# Reading a nanobody interface on a clostridial cupin protein

The target was a cupin domain-containing protein from an unclassified Clostridioides, and the sequence used may represent just one domain.

Target sequence: MVEQIFKLSVPNNERIVKKVISHEDFSYLQIVLNKGDKLAKYLSNANTYITVVRGTLSICLGKQEIHQYNAGILLKIPINTKIDVKNLHDDVLELIVIKVPVS

Its site consisted mostly of strands and their neighbouring loops, with hydrophobic side chains lying near lysines and other polar residues. The binder was a nanobody that reached this surface through its three CDR loops.

Starting nanobody: QVQLAESGGGLVQPGGSLRLSCSASGGIFSEYDMGWYRQAPGKQRELVASILSGFGYYTNYADSVKGRFTISRDNVEKRVYLEMNNLKPEDTAVYYCNAERFGRNYWGQGTQVTVSS

Residues are numbered sequentially along each chain, not by an antibody scheme. All structures were computed rather than measured, and every binding outcome is a prediction drawn from a modelled interface. Each step was built on and compared with the best design so far, called the reference. Substitutions always refer to the binder.

## Step 1: F55M+F102Y

The short version for F55M+F102Y: predicted binding was worse. In CDR2, F55 had rested against target V17, L29, I31, L39 and Y42, whereas methionine reached only L29 and Y42. In CDR3, Y102 kept the backbone hydrogen bond to target E24 but gave up target S27 and K99 while gaining H23. Either change could have been responsible, and neither was kept.

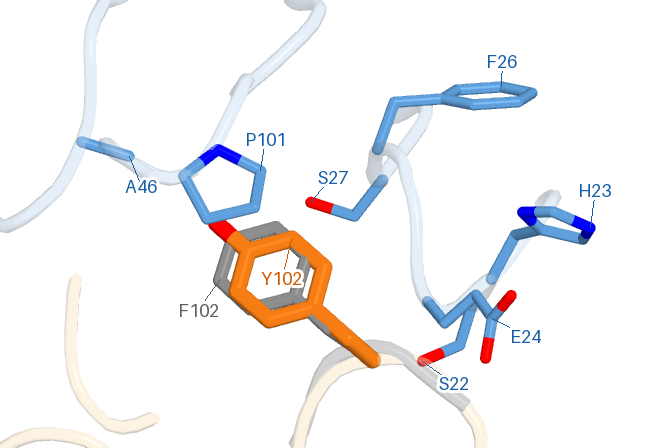
F102Y beside target S22, H23, E24, F26, S27, A46 and P101, with the old side chain gray, the new one orange and target residues blue. In every panel, a dashed line is a polar contact in that particular model; the text follows the consensus of the predictions, so the two can differ.

## Step 2: R104K

Bearing the R104K substitution, the binder was predicted to bind about as strongly as before. Neither side chain made a lasting target contact from this CDR3 position, and the positive charge was preserved. The reference retained R104.

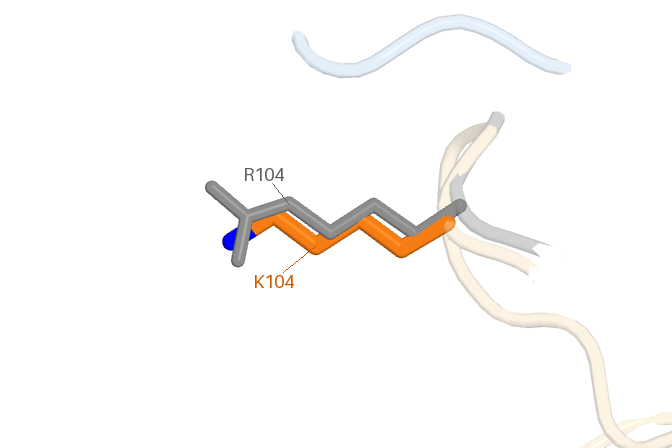
R104K, with no target residue close enough to be drawn.

## Step 3: R101Y

The R101Y variant showed essentially unchanged predicted binding. This CDR3 arginine had only grazed target S22 and N45, and tyrosine similarly grazed target N45 and P101. Such marginal contacts probably offered little to gain or lose, and R101 stayed.

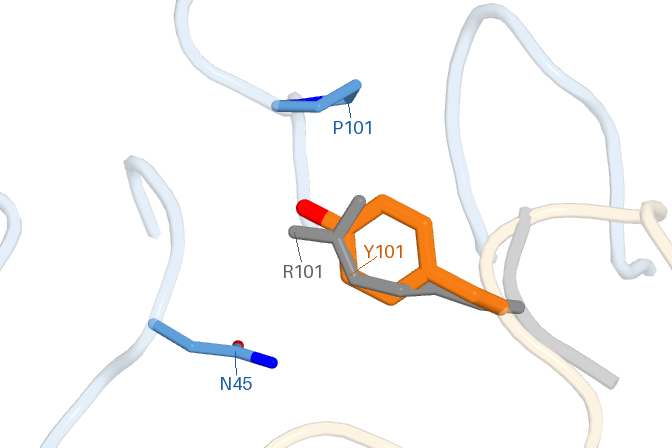
R101Y near target N45 and P101.

## Step 4: G56I+G103L

The short version for G56I+G103L: predicted binding was far worse, and the model could not place the binder reliably. G56 in CDR2 had brushed target A40, while the backbone of G103 in CDR3 had hydrogen-bonded to target S22. Glycine permits close approaches and unusual backbone angles, so a bulky replacement at either position may have disrupted the fit. Both glycines stayed.

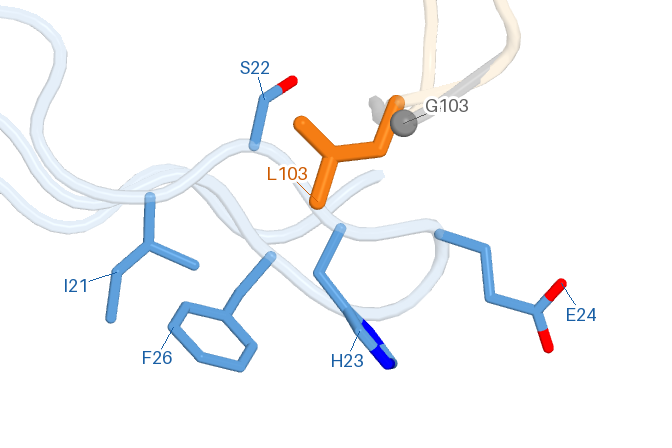
G103L laid onto the earlier design's pose, beside target I21, S22, H23, E24 and F26.

## Step 5: D33H

Bearing the D33H substitution, the binder was expected to bind less strongly. D33 in CDR1 had formed a salt bridge with target K19, whereas histidine merely leaned against that lysine. New packing of binder L52 against target V17 and K19 apparently could not replace the charge pair, and D33 was retained.

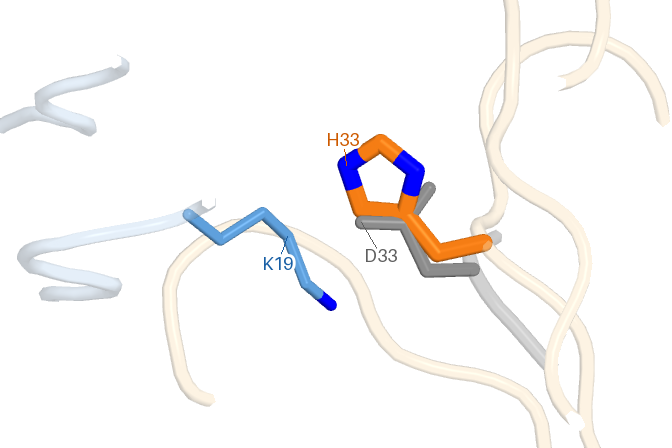
D33H beside target K19.

## Step 6: I28T+E31R

The I28T+E31R variant showed improved predicted binding. Both positions lay in CDR1. Position 28 had no persistent target contact before or after, but R31 settled against target N45, which E31 had only skimmed.

Elsewhere, binder F55 gained target V97, and binder R101 formed a hydrogen bond to the backbone of target N45, although it also approached the like charge of target K99. The gain may therefore have come from a subtle reseating of the loops, and neither substitution could be credited alone. This variant became the reference.

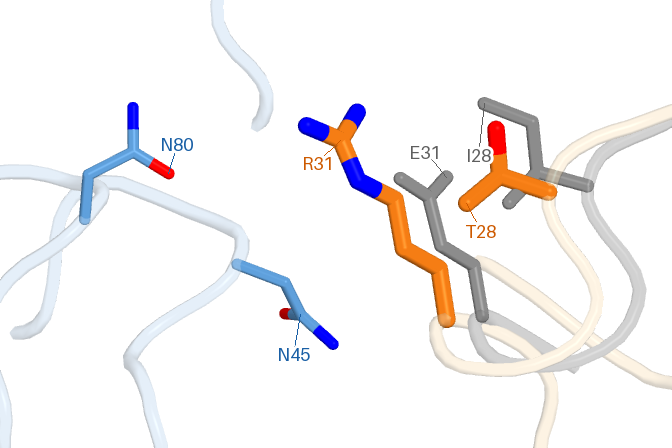
E31R and I28T, with target N45 and N80.

## Step 7: E100Q

The short version for E100Q: predicted binding was worse. E100 in CDR3 had made a salt bridge with target K19 and a hydrogen bond to target S22. Glutamine, similar in size but neutral, managed only a hydrogen bond to K19. Binder R101 no longer sat close to target K99, but any relief of repulsion seemed insufficient. As in step 5, the result suggested that target K19 favored acidic partners, and E100 stayed.

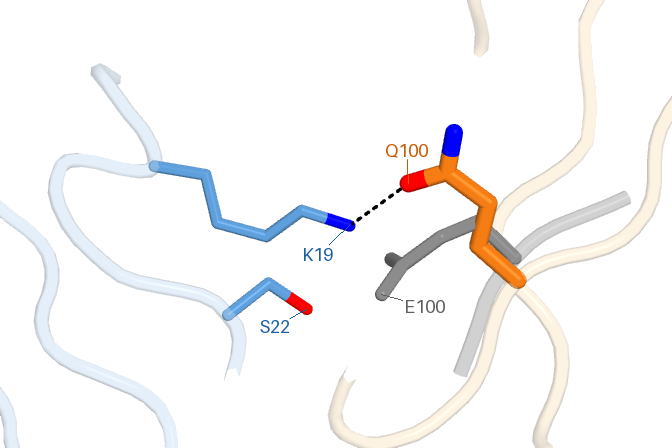
E100Q beside target K19 and S22.

## Step 8: D33N+R104S

Bearing D33N+R104S, the binder was predicted to bind far less strongly, and no dependable binding arrangement emerged. Asparagine removed the charge that D33 had offered target K19, while R104 had made only glancing contact with target E24. Step 5 made D33N the likelier cause, though serine at 104 was never tested alone. The pair was dropped.

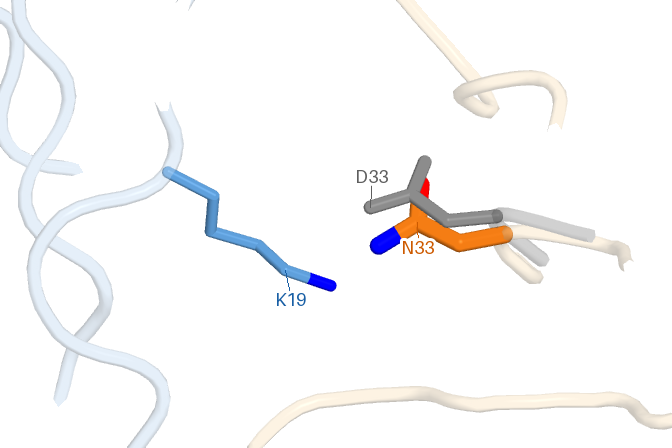
D33N beside target K19.

## Step 9: Y58L+R101L

The Y58L+R101L variant showed greatly reduced predicted binding, with its position on the target uncertain. Y58 in CDR2 had lain against target R15 and V17 and hydrogen-bonded to the R15 backbone. R101 had bonded to the backbone of target N45. Leucine offers neither an aromatic face nor a hydrogen-bonding side chain, so both substitutions could have contributed. Step 3 could not clear position 101, because it preceded the N45 bond. The reference stood.

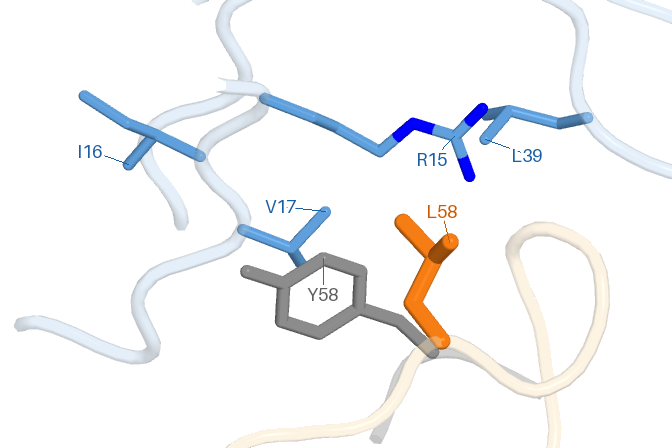
Y58L near target R15, I16, V17 and L39.

## Step 10: F102Y

The short version for F102Y alone: predicted binding was far worse, with no trustworthy placement. F102 had nestled among target E24, F26, S27, A46, K99, V100 and P101. Tyrosine adds only a hydroxyl, but in such enclosed surroundings that group may have lacked room or a polar partner. This also made F102Y a plausible contributor to the loss in step 1. F102 was retained.

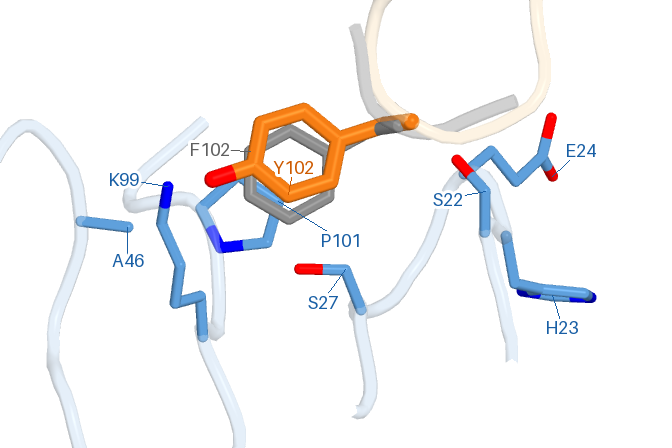
F102Y among target S22, H23, E24, S27, A46, K99 and P101.

## Step 11: Y58A+G103K

Bearing Y58A+G103K, the binder was expected to bind much less strongly. A58 touched target V17 but lost both the packing and the hydrogen bond with target R15. K103 lay against target S22 and H23 without glycine's backbone bond to S22.

Next door, binder F102 lost its backbone bond to target E24 and its contact with target S27, suggesting that CDR3 had been displaced. With both loops disturbed, the cause could not be isolated, and neither substitution was kept.

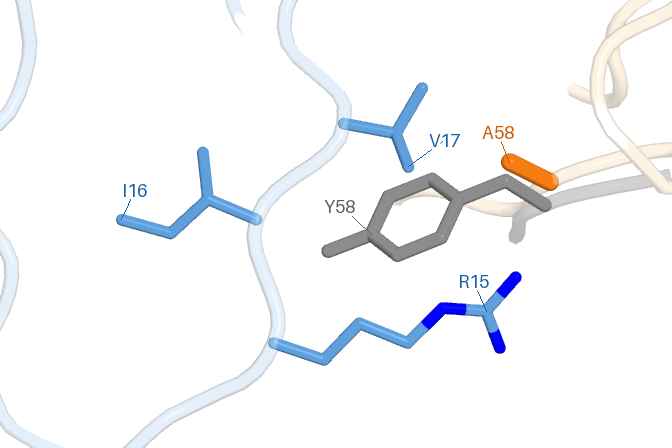
Y58A beside target R15, I16 and V17.

## Step 12: D33F+Y58N

The D33F+Y58N variant showed sharply reduced predicted binding and could not be positioned with confidence. Phenylalanine could not form the salt bridge to target K19, and asparagine lacked the ring that had covered target R15 and V17. Either loss might have mattered, and the reference was unchanged.

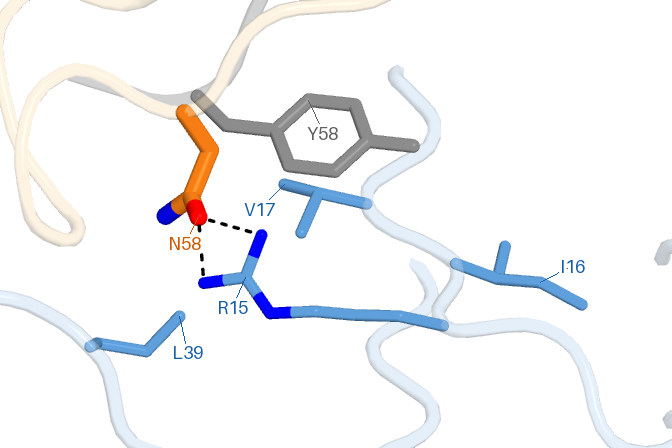
Y58N near target R15, I16, V17 and L39.

## Step 13: Y58F

The short version for Y58F: predicted binding was better. Removing the hydroxyl sacrificed the hydrogen bond to the backbone of target R15, yet the ring stayed against target R15 and V17 and also reached I16. Ring packing thus appeared to matter more than that bond. This fitted the poor predictions for variants carrying leucine, alanine or asparagine here, although each had included a second substitution. F58 joined the reference.

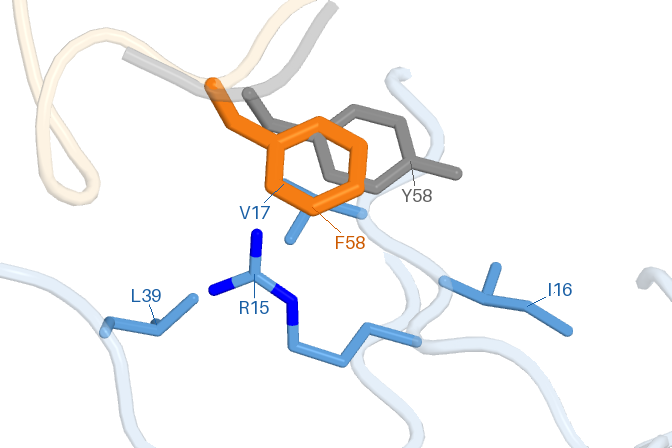
Y58F beside target R15, I16, V17 and L39.

## Step 14: F102L

Bearing the F102L substitution, the binder was predicted to bind far less strongly. Leucine preserved the backbone bond and packing with target E24 but lost target F26, S27, A46, K99, V100 and P101. The effect spread to CDR2, where S53 lost its hydrogen bond to target N45 and F55 lost target V97 and K99. Hydrophobicity alone seemed insufficient without the ring's reach and flat shape, and F102 stayed.

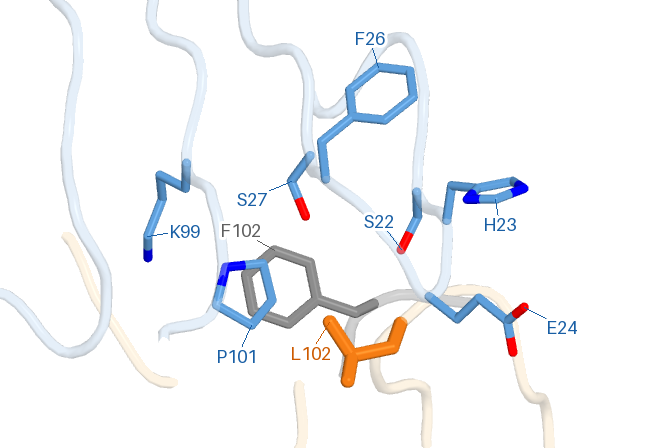
F102L among target S22, H23, E24, F26, S27, K99 and P101.

## Step 15: L52V+F102R

The L52V+F102R variant showed greatly reduced predicted binding, with no convincing model of the complex. Valine shortened a CDR2 side chain that had touched target V17. Arginine put a flexible, positive group where phenylalanine had packed beside target K99. Given steps 10 and 14, F102R was the stronger suspect, but the effect of L52V remained unknown. Both were discarded.

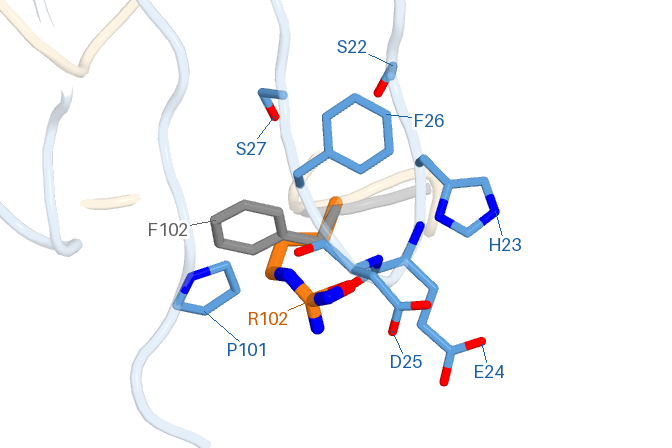
F102R near target S22, H23, E24, D25, F26, S27 and P101.

## Step 16: R31E+F102Y

The short version for R31E+F102Y: predicted binding was far worse. R31 had lightly brushed target N45 and I79, while E31 made no stable contact. Y102 kept its backbone bond to target E24 and gained target S22 and H23, but lost target S27, A46, K99 and V100.

Binder S53 and G56 also lost their hydrogen bonds to target N45 and A40, and a new salt bridge from binder K66 to target E14 apparently did not compensate. Because F102Y alone had been so damaging, this step revealed little about position 31. The reference stood.

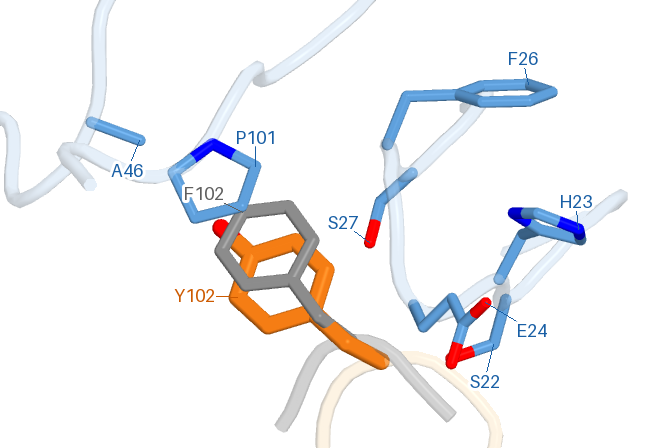
F102Y beside target S22, H23, E24, F26, S27, A46 and P101.

## The resulting design

The best design was the step 13 variant, carrying I28T+E31R+Y58F. Its predicted binding was far better than that of the starting nanobody, although confidence in the modelled interface was only moderate.

Final nanobody: QVQLAESGGGLVQPGGSLRLSCSASGGTFSRYDMGWYRQAPGKQRELVASILSGFGYFTNYADSVKGRFTISRDNVEKRVYLEMNNLKPEDTAVYYCNAERFGRNYWGQGTQVTVSS

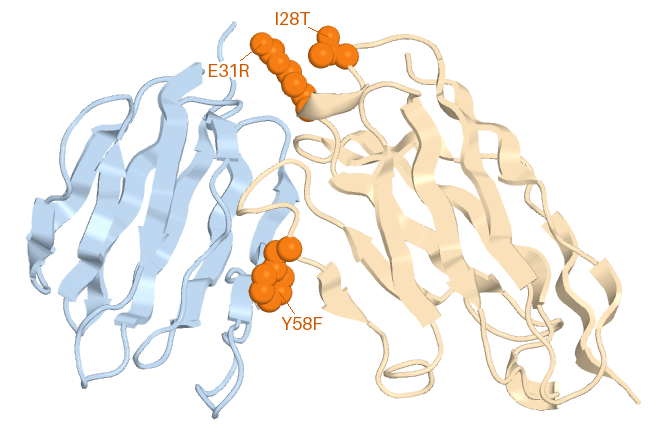
The whole final complex, with the target pale blue, the binder pale orange and side chains that differ from the start shown as orange spheres.

## What this target wants from a binder

The predictions favored aromatic packing combined with acidic partners for target K19. Binder position 102 was best served by phenylalanine, fitted among target F26, K99, P101 and their neighbours, with both tyrosine and leucine faring much worse. Phenylalanine was also preferred at binder position 58, over target R15 to V17. Binder F55 covered the hydrophobic patch around target L29, I31 and Y42, though its contribution was never isolated.

Binder D33 and E100 each paired with target K19, and the predictions favored keeping both charges. Binder G56 and G103 made backbone hydrogen bonds to target A40 and S22, while S53 and R101 bonded to target N45. T28 and R31 were favored as a pair, and binder position 104 tolerated lysine.

The changes to avoid, by these predictions, were neutralizing either acid, replacing F102 and, more tentatively, removing the ring at 58 or adding bulk at the two glycines.